# Nanobody mutations at the interface with an Mrr domain protein

The target is a type IV restriction endonuclease Mrr domain-containing protein.

Target sequence: MFPIKSVSDLEKISAAVKWQYFEKLTAFIFEENGFDAKQNVIVKDEHYKRQFDVIAKRFDATWLVECKKWKSRKQRAGAMKSAAAKHLERCALYETVAKPGRIMPLIVTLIEEEVVQHDGIFIVPVTKLNWFVNNFESFE

Starting nanobody (numbered sequentially, like the target): EVQLVESGGGLVQAGGSLRLFCAASGFTVSSYNIAWLRQAPGKRREWVALITLGGNTTYADSVKDRFTISRDNAKNTVSLQMNSLKPEDTAIYFCARFKMYQRPLWGQGTQVTVSS

All structures and binding effects described here are computed, not measured.

## Around target Leu88 and Asp119

Each variant mutates the template, the best binder so far, which is initially the starting nanobody. With leucine 50 to methionine in CDR2, predicted affinity stays about level. Both side chains rest against target Leu88, so either hydrophobic residue appears to serve. The template is unchanged.

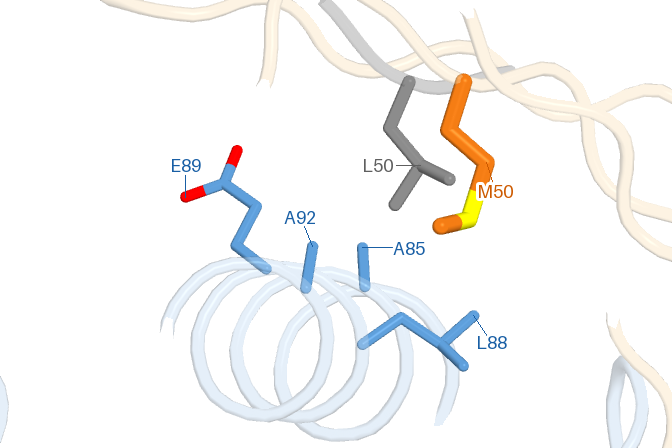
Leucine 50 to methionine near target Leu88, Glu89 and Ala92, with the old side chain gray, the new one orange and target residues blue. Here and below, any dashes link polar atoms that lie close in one sampled model; the text counts only contacts that most of the models share.

The leucine 53 to lysine variant, also in CDR2, is predicted to bind far less tightly and is dropped. Leu53 lies against target Asp119, which might seem to invite a positive charge, but the lysine variant yields no reliable complex. The site may prefer compact, nonpolar bulk.

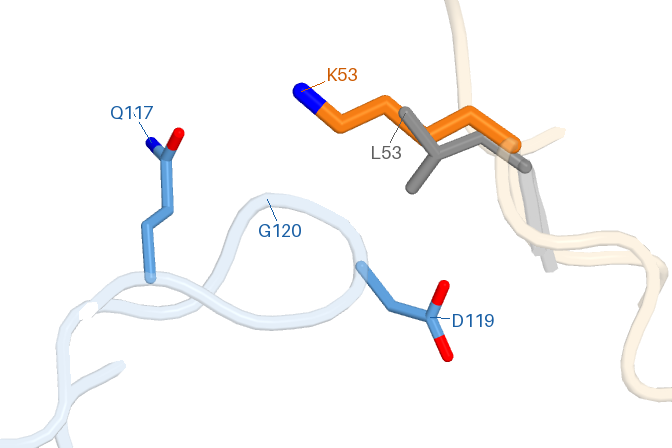
Leucine 53 to lysine near target Gln117, Asp119 and Gly120.

Under leucine 53 to isoleucine together with methionine 100 to phenylalanine in CDR3, computed affinity moves downward. Ile53 keeps the contact with target Asp119. Phe100, like the methionine, meets target Met104, Pro105, Gly120 and Phe122, but exchanges Gln117 for Glu140. These contacts do not assign the loss to either mutation, and the pair is set aside.

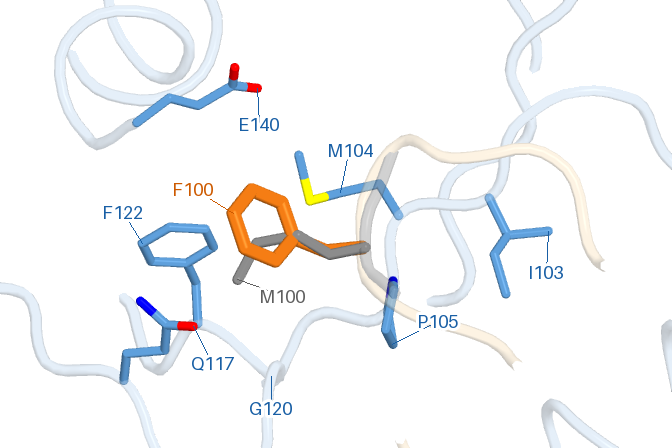
Methionine 100 to phenylalanine near target Met104, Pro105, Phe122 and Glu140.

With asparagine 33 to methionine in CDR1, the binder is expected to engage the target about as before. Methionine retains the packing on target Leu88 but cannot reproduce the hydrogen bond to the backbone of target Asp119. That bond seems dispensable here, though the template keeps Asn33.

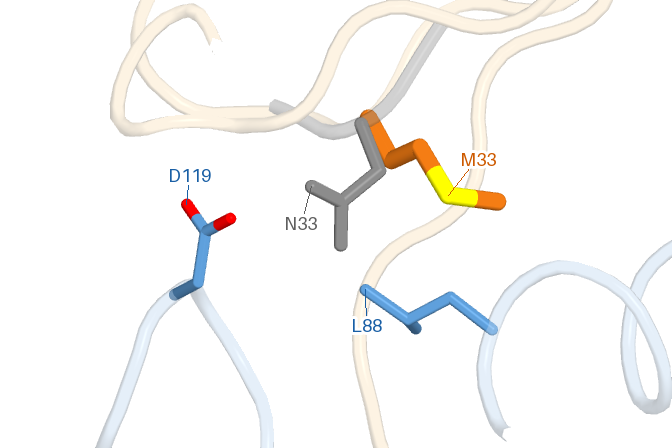
Asparagine 33 to methionine near target Leu88 and Asp119.

Given threonine 52 to glycine in CDR2, predicted binding drops steeply. Thr52 touches target Ala85 and Leu88 while both packing against and hydrogen bonding to target Asp119. Glycine removes the side chain and probably loosens the loop, and no dependable binding mode emerges. Thr52 stays.

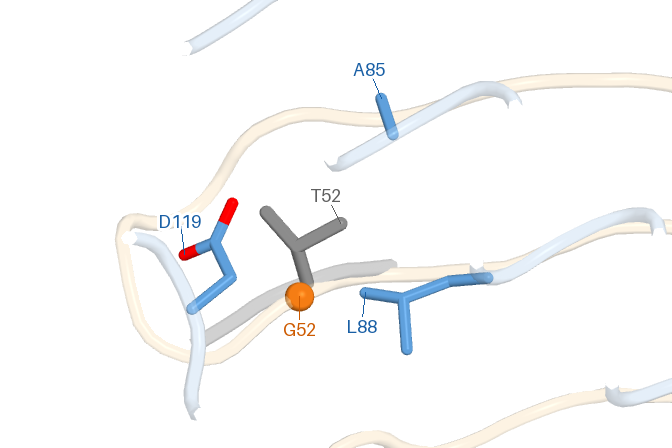
Threonine 52 to glycine near target Ala85, Leu88 and Asp119.

## The target's strands and adjoining loops

Introducing methionine 100 to phenylalanine with tyrosine 101 to glycine raises predicted affinity, and this variant becomes the template. Gly101 gives up the tyrosine's packing on target Ala61, Arg102, Met104 and Phe136 but preserves the backbone hydrogen bond to target Ile103. Phe100 now reaches target Trp63, Phe132 and Phe136, in addition to Met104, Pro105 and Phe122. It missed that aromatic cluster with Tyr101 beside it, which suggests that removing one ring lets the other settle into the hydrophobic pocket.

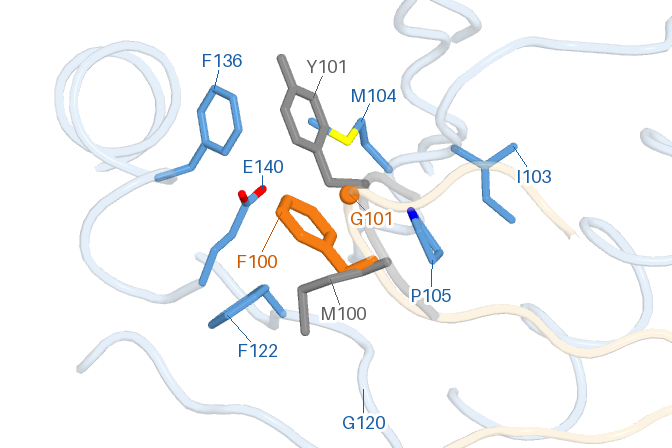
Methionine 100 to phenylalanine and tyrosine 101 to glycine near target Ile103, Met104, Phe122 and Phe136.

With leucine 53 to isoleucine alone, affinity is predicted to rise above the new template's, and the mutation is carried forward. Both isomers lie against target Asp119, so the contacts do not explain the gain. This variant differs from the earlier Ile53 and Phe100 pair only at position 101, showing that the predictions favor glycine over tyrosine in this background.

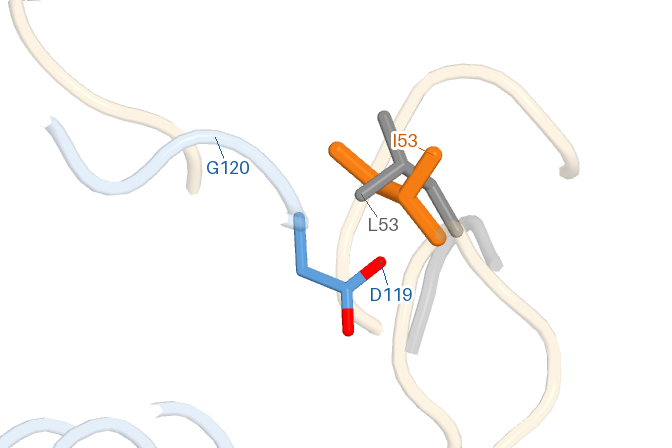
Leucine 53 to isoleucine near target Asp119 and Gly120.

The glycine 101 to phenylalanine variant is modelled as binding far less tightly and is discarded. Gly101 holds target Ile103 through its backbone, whereas the variant finds no credible docked arrangement. A ring was tolerated here beside Met100, so the likely problem is crowding next to Phe100.

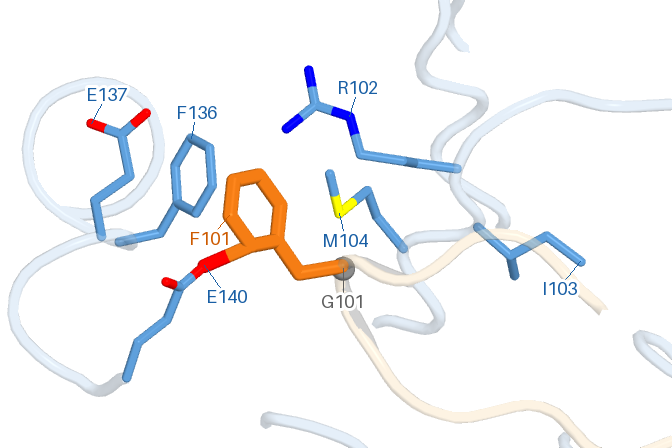
Glycine 101 to phenylalanine near target Arg102, Ile103, Met104 and Phe136.

Under glutamine 102 to glutamate in CDR3, computed affinity hardly moves. Both residues bond to target Ile103 through the backbone, and the new negative charge forms no salt bridge with nearby target Arg102. The template retains glutamine.

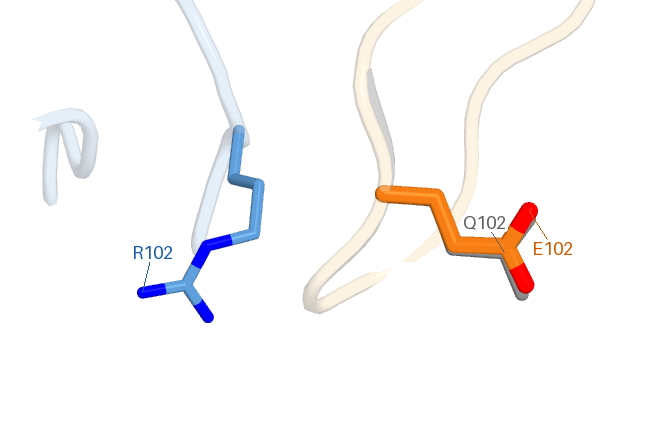
Glutamine 102 to glutamate near target Arg102.

## The target helix and the pocket at CDR3

With alanine 35 to methionine in CDR1, the binder is expected to engage the target more readily, and the variant becomes the template. Alanine only grazes target Ala92, while methionine packs against both Ala92 and Glu95 on the helix. Binder Phe98 also gains contact with target Glu95, and framework Arg45 and Trp47 form new contacts with target Thr96. The long, flexible side chain probably fills a gap over the helix.

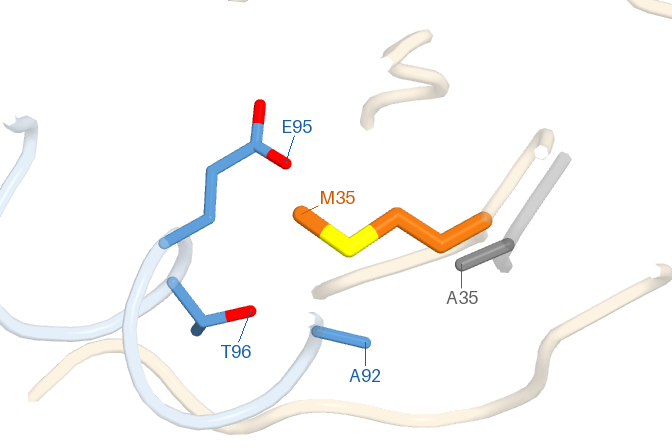
Alanine 35 to methionine near target Ala92, Glu95 and Thr96.

Given phenylalanine 100 to tyrosine, predicted binding drops, so phenylalanine stays. Tyrosine keeps most of the pocket contacts and adds hydrogen bonds to the backbone of target Gly120 and Phe136. However, it no longer packs on Phe136, and framework contacts with target Glu46 and Thr96 disappear. Accommodating a hydroxyl in this nonpolar pocket may shift the whole binder.

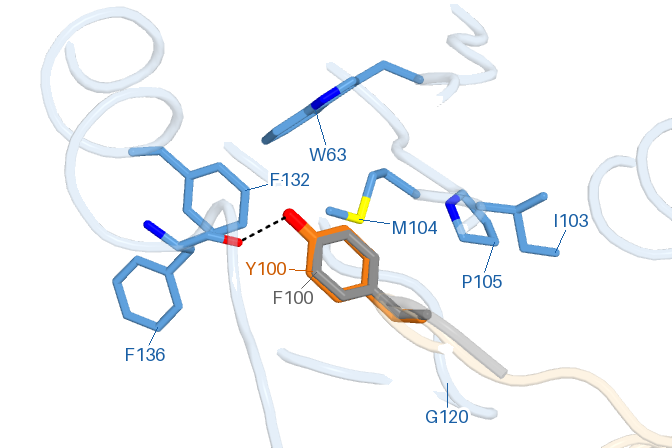
Phenylalanine 100 to tyrosine near target Trp63, Gly120, Phe132 and Phe136.

Introducing methionine 35 to alanine with asparagine 56 to arginine in CDR2 lowers predicted affinity, and neither is kept. Arg56 packs on target Lys81 and Ala85, where asparagine only brushes Ala85. Restoring Ala35 undoes the helix contacts that came with methionine. That could account for the decline, but the arginine's own effect is not isolated.

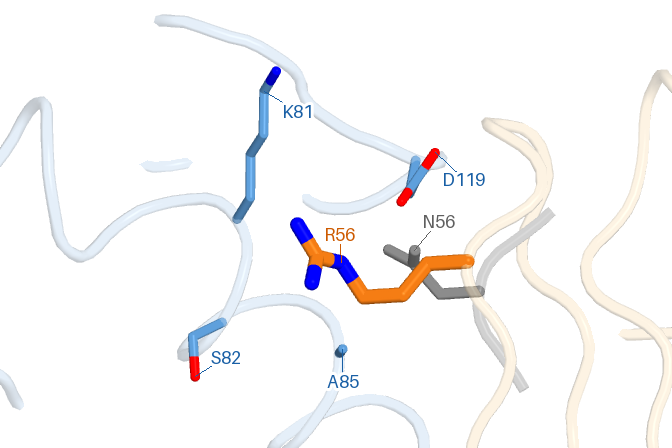
Asparagine 56 to arginine near target Lys81, Ala85 and Asp119.

With lysine 99 to methionine in CDR3, predicted affinity sinks far below that of the template, which stands. Lys99 makes only glancing contact with target Ile103, and methionine instead rests on target Gly120, so local contacts explain little. Framework contacts with target Glu46 and Thr96 are lost, hinting that the lysine helps set the loop's shape or the binder's orientation.

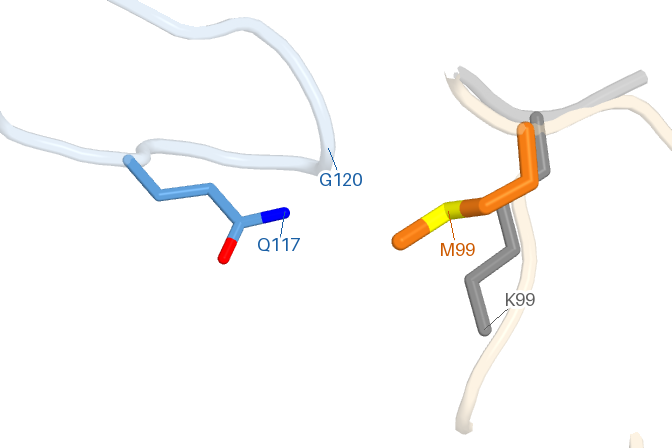
Lysine 99 to methionine near target Gln117 and Gly120.

## Around target Asp60, Ala85 and Glu95

The leucine 105 to isoleucine variant in CDR3 is predicted to bind about as tightly as the template and is not adopted. Both side chains are at the limit of contact with target Glu95, so their branching probably matters little.

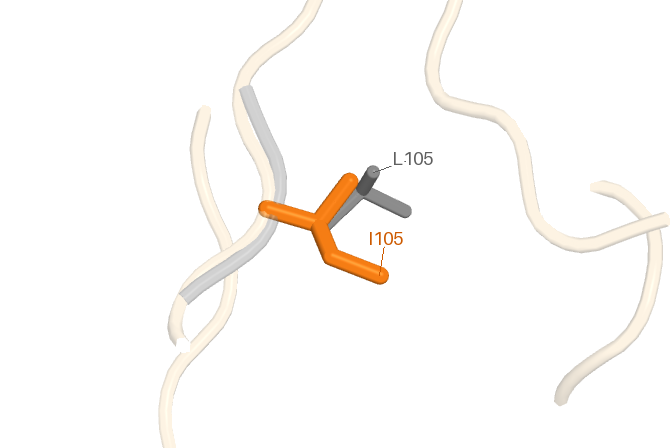
Leucine 105 to isoleucine, with no target residue close enough to be drawn.

Under arginine 103 to phenylalanine in CDR3, computed affinity is essentially unchanged, and arginine remains. The salt bridge to target Asp60 is lost, but the ring lies against Asp60 and maintains the packing on target Gly101 and Arg102. Surface coverage appears able to substitute for the charge pair.

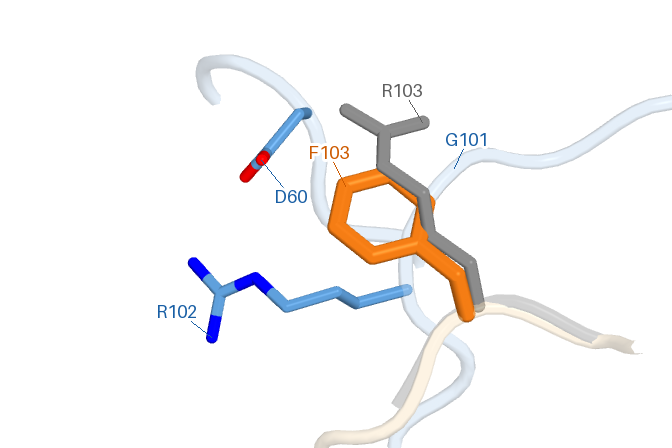
Arginine 103 to phenylalanine near target Asp60, Gly101 and Arg102.

With asparagine 56 to threonine, the binder is expected to engage the target much as before. Threonine turns a marginal touch on target Ala85 into packing, apparently too small a change to matter. The template keeps Asn56.

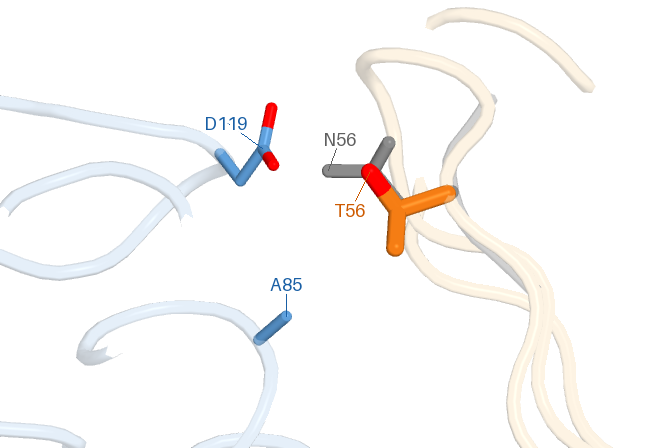
Asparagine 56 to threonine near target Ala85 and Asp119.

Given arginine 103 to lysine with proline 104 to asparagine, predicted binding drops and the pair is rejected. Lys103 keeps contact with target Gly101 but, unlike arginine or phenylalanine, misses Asp60 and Arg102. Asn104 retains the packing on target Glu95 and adds a hydrogen bond to it, while framework contacts with target Glu46 and Thr96 are lost. Reduced coverage or the loss of proline's rigidity could be responsible, and the two cannot be separated.

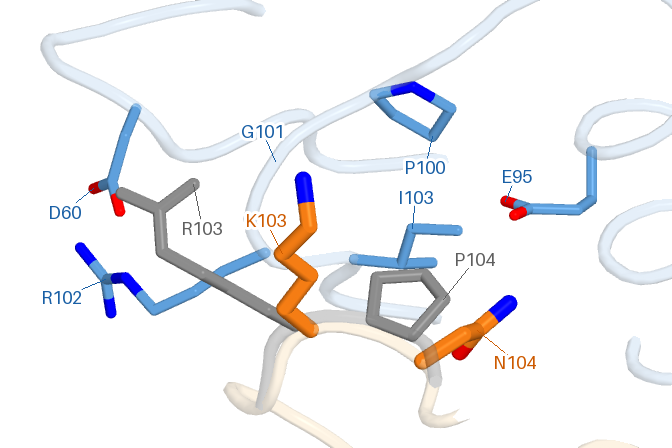
Arginine 103 to lysine and proline 104 to asparagine near target Asp60, Glu95, Gly101 and Arg102.

## The best design and the target's preferences

The best design carries alanine 35 to methionine, leucine 53 to isoleucine, methionine 100 to phenylalanine and tyrosine 101 to glycine. It is predicted to bind far better than the starting nanobody, with a confidently modelled interface.

Final sequence: EVQLVESGGGLVQAGGSLRLFCAASGFTVSSYNIMWLRQAPGKRREWVALITIGGNTTYADSVKDRFTISRDNAKNTVSLQMNSLKPEDTAIYFCARFKFGQRPLWGQGTQVTVSS

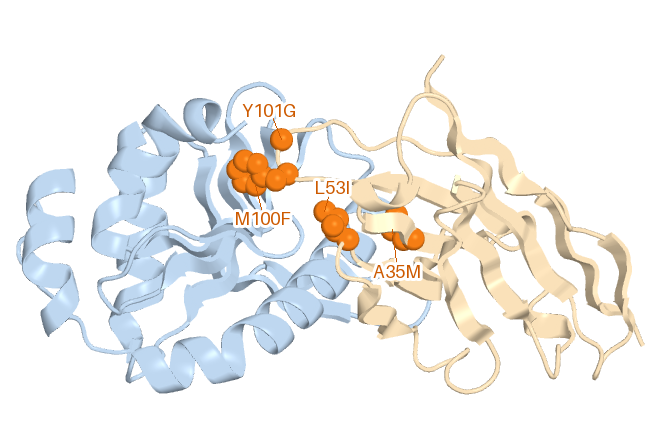
The final complex, with the target pale blue, the binder pale orange and side chains that differ from the start as orange spheres.

The predictions favor a nonpolar ring at binder position 100, seated among target Trp63, Phe122, Phe132 and Phe136, with glycine at 101 leaving room and bonding to the backbone of target Ile103. Over the target helix they favor a long hydrophobic side chain at 35, alongside Trp47 and Phe98. At target Asp119 they favor the small, hydrogen-bonding Thr52 and an aliphatic residue at 53, preferably isoleucine. Binder positions 33, 50, 56, 102, 103 and 105 tolerate the single substitutions tried.

The predictions disfavor a hydroxyl on the ring at 100, a second ring at 101 beside it, glycine at 52, lysine at 53, methionine in place of Lys99, and Lys103 combined with Asn104. Close fit appears to count for more than added polar contacts, particularly when the framework's hold on target Glu46 and Thr96 is preserved.